A nanobody against this RNA polymerase sigma-70 region 4 domain-containing protein has to cover a helical surface where leucine, isoleucine and methionine lie among charged and polar side chains. Burying the oily groups is generally favorable, but any polar group buried with them needs a partner to replace the water it loses. All structures and binding effects described here are computed with a model, not measured.

Target sequence: MTKKEMEELISIKQEINAIEMSLCAPKSTYTFAFYKDYKTGYPIPKIEMGYDDGSICKDQLIKKLIATKKKLQAKIIDAERFIETQTDSELRTILRSYYINGLSQEEIGKLLGYDRSTITKKLKRFWKMKI

Starting nanobody, numbered sequentially and not by an antibody scheme: QVQLQESGGGLVQAGGSLRLSCAKSGRPLSTVGMGWFRQAPGKEREFVAAIAAYLGTTNYADSVKGRFTILRDKGMNTAYLQMNSLEPEDTAVYYCAALLLDEDLPKLYEFWGQGTQVTVSS

Here is the predicted structure of the unmutated complex.
Amino acid sequence: MTKKEMEELISIKQEINAIEMSLCAPKSTYTFAFYKDYKTGYPIPKIEMGYDDGSICKDQLIKKLIATKKKLQAKIIDAERFIETQTDSELRTILRSYYINGLSQEEIGKLLGYDRSTITKKLKRFWKMKI
Amino acid sequence: QVQLQESGGGLVQAGGSLRLSCAKSGRPLSTVGMGWFRQAPGKEREFVAAIAAYLGTTNYADSVKGRFTILRDKGMNTAYLQMNSLEPEDTAVYYCAALLLDEDLPKLYEFWGQGTQVTVSS
């Protein structure tokens, strides 16, 4: 895998977050509602979309979220395989923590006993040797 | 079969703090986000705070920014609202909400708690 392909994992996670934030927004394009499930008596929420401008509807956002999560899952599998080809266990920990688990380089430093700049340098050295 | 259970409300002096909790239980639907809303007597329900499930990005109403913090646990089964520097205007019933996704249908569901009273005395 290339550096660009591994960084795409981070971008996909940001896209998932952006879609989730859009769905959670208090003035989203949909209206929250409750109704009862008549078979069980338990409340089942209903989400109704309201459109002012004809832009992306709730159903499109839901489909996009599901598709993006499936894309991420597939790319995580490829990234895990790539990480496991590295012989250095500390390097595998750094790569997994950063690209898979979404930790900041500062957080990784705290976990491993390094400054953030040391994590940055280790990642730069790794990718520099990959061409 | 999803239930939201709120706790932590009560009476507090102005300038004080409270921490609300909201626990989700029942059917294991995928969490998209959780949030808090409030309704004061004679007013419409208003947004307070929300947290997205995946990265934990937060959003706050302007009236509570810097004073309130929304938090979650790792599994996104519990959300918290840390309320600091409370003012009498924060007096309301606070409702937890969860936005849950059935990925198989697909369908997005909204669940609400019963509410917990927060009263801030001057």

In the starting model, the binder's CDR2 lies along the target helix carrying K13, N17, E20 and M21. CDR3 covers target L23, C24, I62 and I66, and its E103 forms a salt bridge with target K69. CDR1 reaches target E20, L23 and K69.

The first mutant carries V32Q in CDR1, and it ranks far lower than the start. Valine rests against target E20 and L23, whereas the glutamine mutant has no reliable binding pose. A longer, polar side chain may be hard to fit into this partly nonpolar spot.

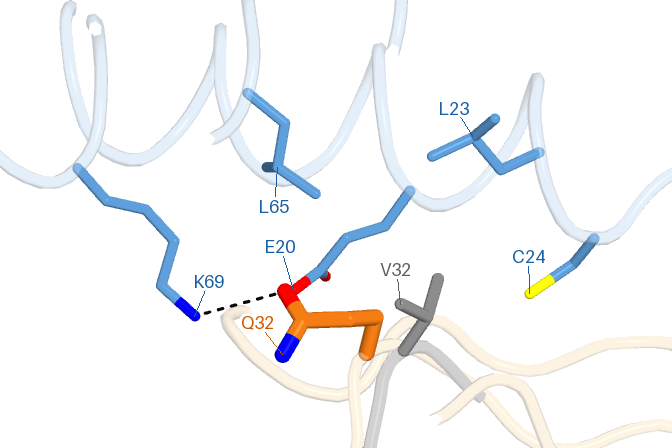
V32Q, with the old side chain in gray, the new one in orange, and target E20, L23, C24, L65 and K69 in blue. Only one of the repeated predictions is pictured each time, with dashes for its possible hydrogen bonds; a bond that most other predictions lack is treated as absent in the text.

Pairing L99R with Y109D in CDR3 makes computed binding go down. Binder L99 lies against target L23 and C24, while Y109 has no lasting contact. The mutant cannot be placed with confidence. Putting a charge on a nonpolar patch could be costly, but neither mutation can be blamed separately.

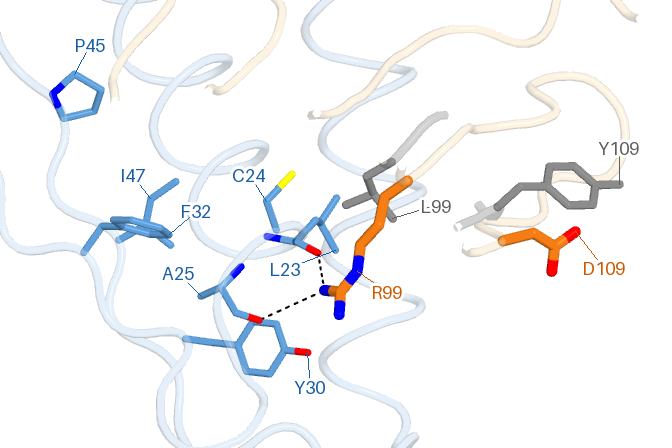
L99R and Y109D, with target residues including L23, C24, Y30 and F32.

K107I, also in CDR3, leaves the ranking essentially unchanged. Neither lysine nor isoleucine keeps in touch with the target, which probably explains why losing the charge matters so little. The start remains the running best.

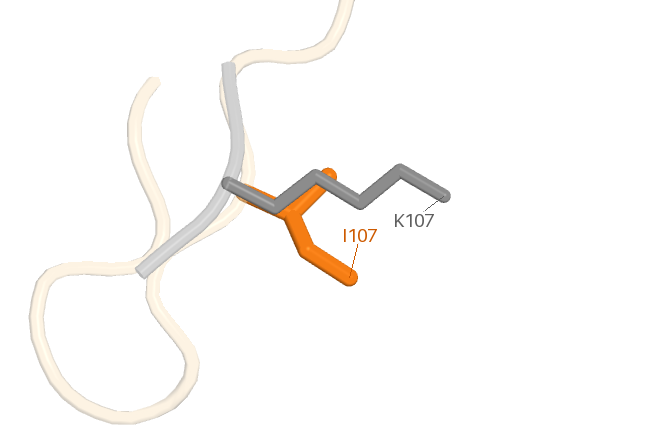
K107I, with the old binder laid onto the new pose and no target residue near enough to draw.

The CDR1 mutant V32F underperforms badly in silico. Valine's fit against target E20 and L23 gives way to an uncertain pose. Since polar glutamine and nonpolar phenylalanine both fare poorly, size or shape is a likelier common cause than polarity.

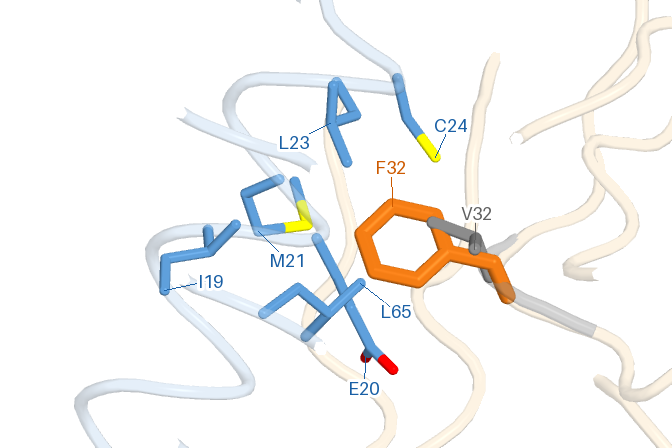
V32F laid onto the earlier design's pose, with target residues including E20, L23, C24 and L65.

With L101H and L108V together in CDR3, the design ranks lower. In the running best, L101 meets target I66 and L108 meets target I62, hydrocarbon against hydrocarbon. Histidine is more polar and valine has less reach, so either might loosen this patch, though the model offers no dependable structure to check.

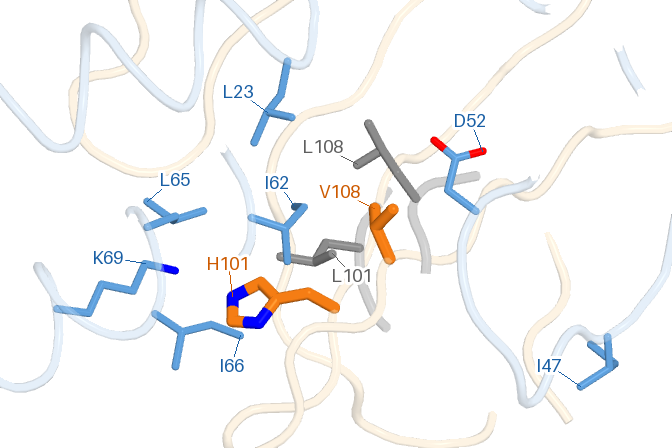
L101H and L108V, with target residues including L23, I62, L65 and I66.

Next come T57Y in CDR2 and L99H in CDR3, and computed binding falls. Binder T57 hydrogen-bonds to target N17 and leans on M21, while L99 covers target L23 and C24. The mutant's placement is unresolved. Tyrosine may be too long to reproduce threonine's hydrogen bond, or histidine may be a poor substitute for leucine.

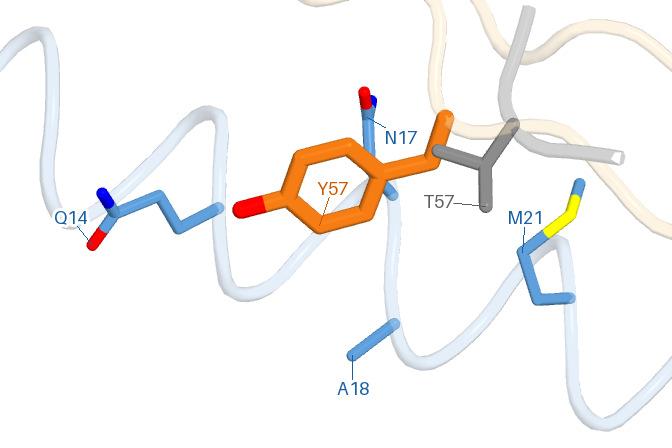
T57Y, with target Q14, N17, A18 and M21.

The CDR2 mutations L55H and T58M rank far below the running best. Binder L55 lies along target K13, Q14 and N17, whereas T58 only grazes target M21. Polar residues have carbon-rich stems that leucine can cover, so L55 seems to have more to lose. With paired mutations and no trustworthy pose, that remains an inference.

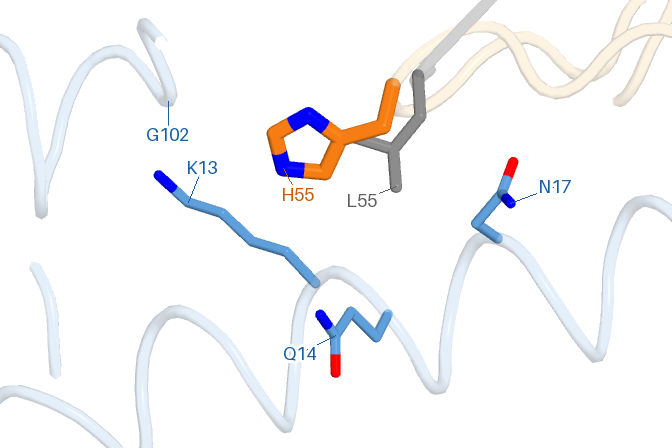
L55H, with target K13, Q14, N17 and G102.

On its own, Y109V in CDR3 underperforms in silico. The tyrosine has no persistent target partner, yet the valine mutant lacks a well-defined pose. The contacts do not explain this result.

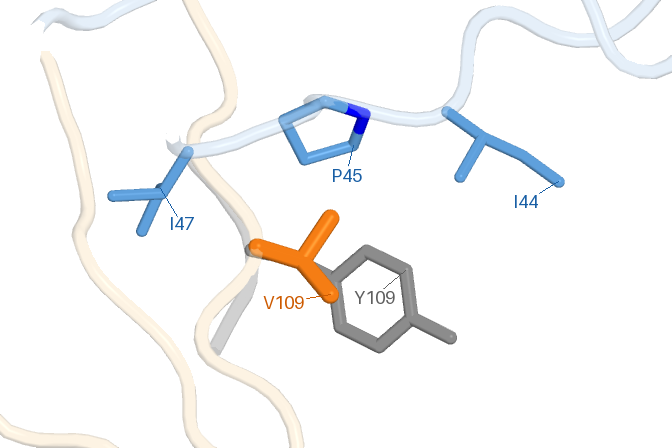
Y109V laid onto the earlier design's pose, with target I44, P45 and I47.

Combining Y54A in CDR2 with Y109D in CDR3 makes computed binding go up. Binder Y54 touches target K13, I16 and L72. Alanine sits against I16 and N17 instead and keeps the backbone hydrogen bond to target E20, so the aromatic ring appears dispensable. D109, like the tyrosine before it, makes no stable contact, and binder P106 loses touch with target I62. The gain cannot be assigned to either mutation, and both pass into the new running best.

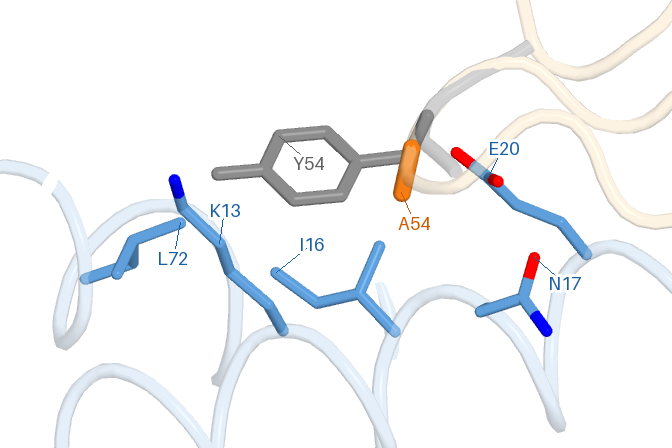
Y54A, with target K13, I16, N17, E20 and L72.

On this background, L108F in CDR3 ranks lower. Leucine contacts target L23 and I62, and phenylalanine keeps both while also reaching K58. Touching more of the target need not mean fitting it better, and the rigid ring may suit this aliphatic surface less well.

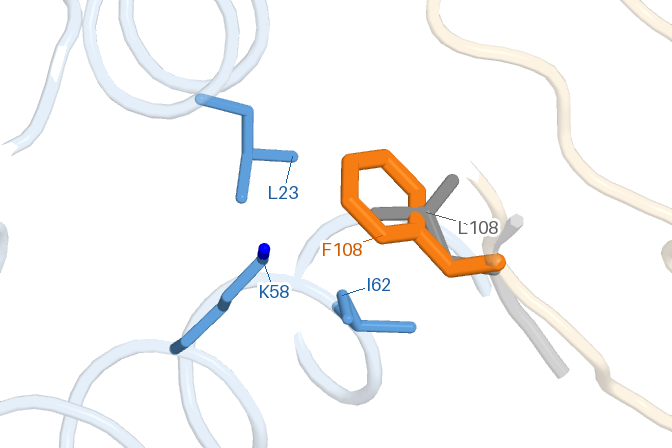
L108F, with target L23, K58 and I62.

Computed binding drops steeply with T57P in CDR2. Threonine offers a hydrogen bond to target N17 and packing against M21, and the mutant finds no convincing pose. Proline has neither a hydroxyl nor a backbone NH, and it restricts the backbone, so it may disrupt both the bond and the loop's shape.

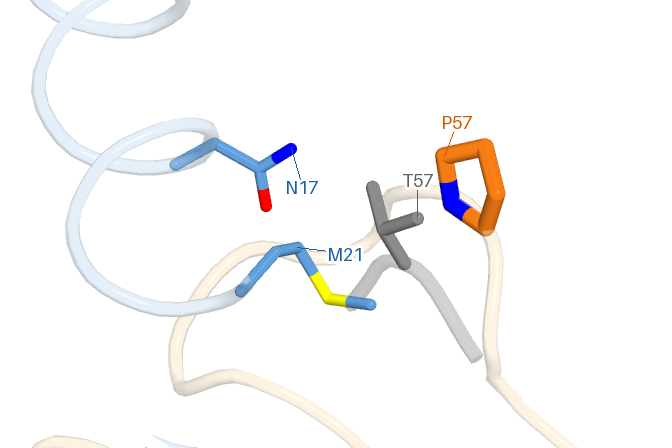
T57P laid onto the earlier design's pose, with target N17 and M21.

A mutant with A52D and L55P, both in CDR2, ranks far lower. Binder A52 faces target M21, and L55 covers target K13, Q14 and N17. The new arrangement is uncertain, but there are plausible penalties for each mutation: aspartate brings a negative charge near target M21 and E20, and proline removes leucine's reach while possibly bending the loop.

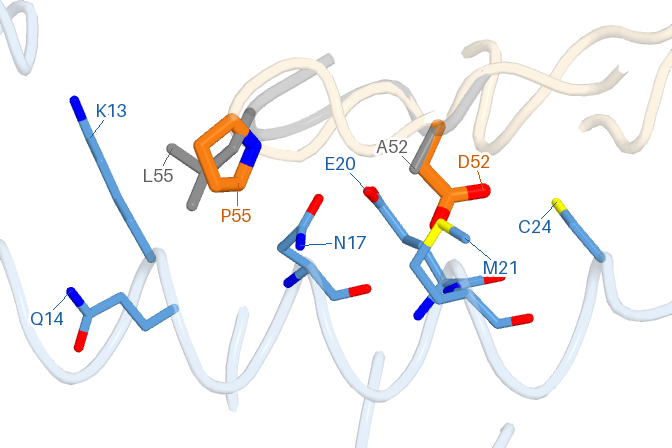
A52D and L55P laid onto the earlier design's pose, with target residues including K13, N17, E20 and M21.

The single CDR2 mutation A52L outperforms the running best in silico. Where alanine touches only target M21, leucine spans E20, M21 and C24, suggesting that it fills spare room along the helix. The binder also repositions: L101 gains target L65 and P106 regains target I62, while framework F47 leaves target P26. The improvement belongs to this one mutation, although some of it may arise through the distant adjustments. L52 is carried forward.

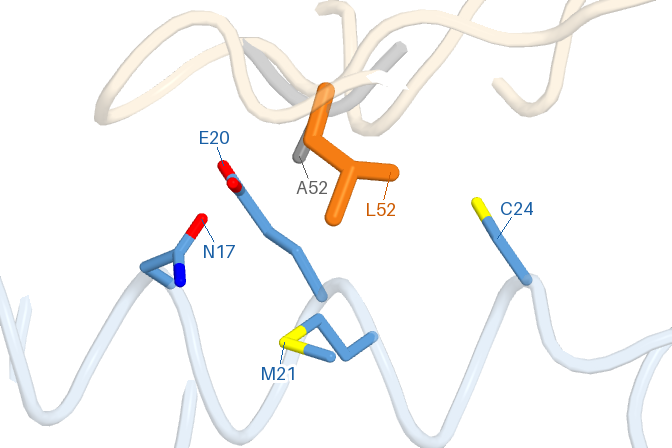
A52L, with target N17, E20, M21 and C24.

Adding A54I in CDR2 and K107R in CDR3 yields a mutant that ranks higher. Isoleucine retains alanine's contacts with target I16 and N17 and the backbone hydrogen bond to E20, and adds packing against K13 and E20. Binder residue 107 has no steady partner as either lysine or arginine. The contacts point toward I54, but the pairing leaves that unproven. Both mutations join the running best.

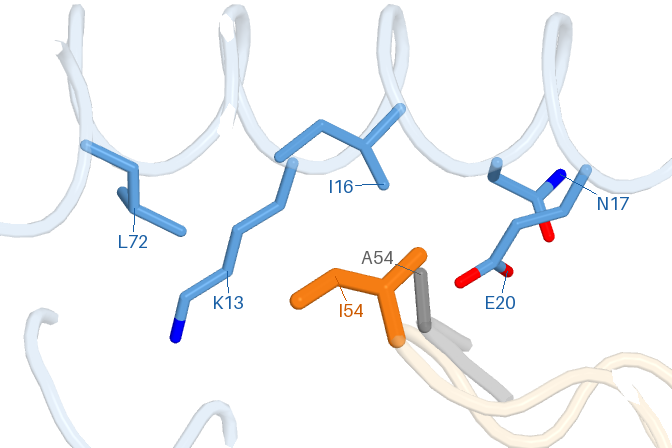
A54I, with target K13, I16, N17, E20 and L72.

With V32I in CDR1 and L99R in CDR3, computed binding holds about level. Binder V32 now touches only target E20, and isoleucine extends to C24 and L65 as the pose adjusts. R99 keeps leucine's contact with target C24 and trades packing on L23 for a hydrogen bond to its backbone, but it also approaches the like charge of target K58. Gains and costs may cancel, and neither mutation is kept.

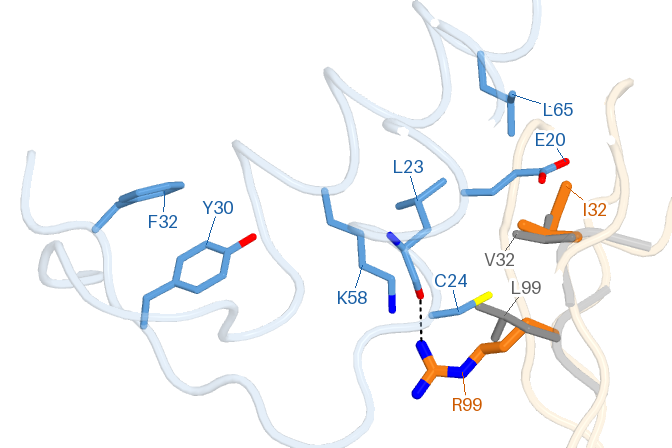
V32I and L99R, with target residues including E20, L23, C24, K58 and L65.

The CDR3 pair L99V and L101M roughly ties with the running best. In a shifted pose, V99 keeps target C24 and exchanges L23 for target F32, while M101 covers target L65 and I66 just as leucine does. Nonpolar contact seems to be rearranged without net benefit, and the running best stands.

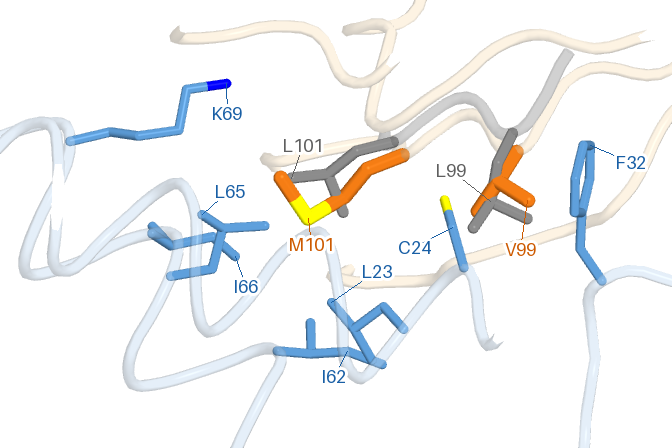
L99V and L101M, with target residues including L23, C24, F32, L65 and I66.

L52A together with A53G in CDR2 sends computed binding down. Binder residue 52 gives up target E20 and C24 and retains only M21, while G53 preserves the backbone hydrogen bond to E20. As the binder moves, T57 picks up target M21 and P106 loses target I62. The decline agrees with the earlier benefit of leucine at 52, though glycine's flexibility may contribute. Both mutations are discarded.

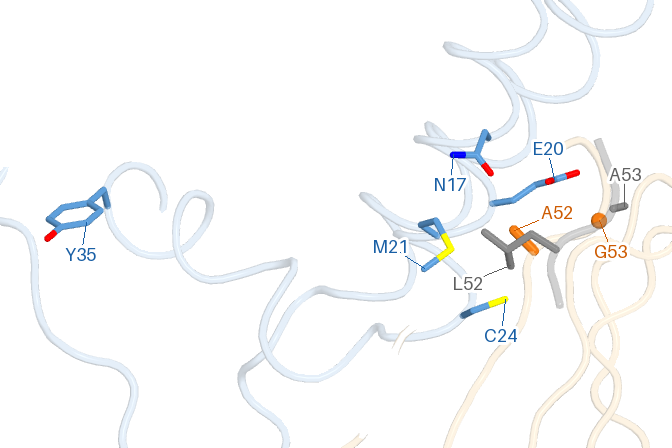
L52A and A53G, with target N17, E20, M21, C24 and Y35.

The overall best design carries A52L, Y54I, K107R and Y109D relative to the start. It ranks far higher than the starting nanobody, and its interface is predicted with confidence.

Final sequence: QVQLQESGGGLVQAGGSLRLSCAKSGRPLSTVGMGWFRQAPGKEREFVAAILAILGTTNYADSVKGRFTILRDKGMNTAYLQMNSLEPEDTAVYYCAALLLDEDLPRLDEFWGQGTQVTVSS

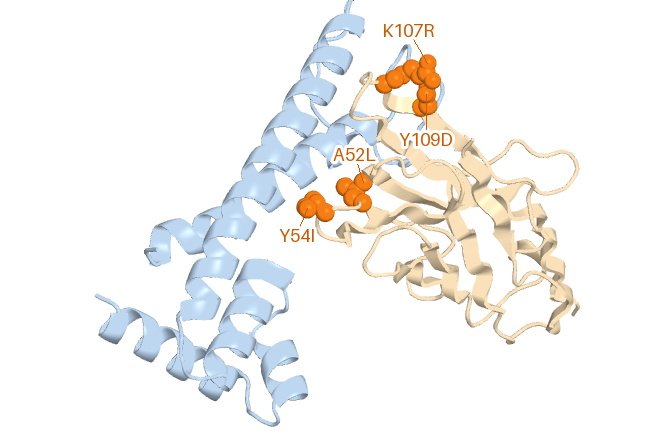
The final complex, with the target in pale blue, the binder in pale orange and the side chains that differ from the start as orange spheres.

Against this target, the predictions favor a CDR2 that lays aliphatic side chains along the helix from K13 to C24. Leucine at binder position 52 has the clearest support, accompanied by isoleucine at 54 and leucine at 55. The polar groups on that helix also have partners: the backbone of binder residues 53 and 54 bonds to target E20, and the small, polar T57 bonds to target N17.

In CDR3, the favored design uses L99, L101, P106 and L108 to cover target L23, C24, I62, L65 and I66, with binder E103 paired to target K69. Positions 99 and 101 accept some alternatives in particular combinations, without a gain. In CDR1, position 32 suits a compact, branched side chain, either valine or possibly isoleucine. Binder R107 and D109 make no steady contact, and their individual value is unknown.

The predictions argue against glutamine or phenylalanine at binder position 32, proline at 57, phenylalanine at 108 and, for unclear reasons, valine at 109. Paired mutations also cast doubt on aspartate at 52, histidine or proline at 55, tyrosine at 57, and histidine at 99 or 101. Overall, they favor branched nonpolar side chains sized to the available space, with the hydrogen bonds to target N17 and E20 left intact.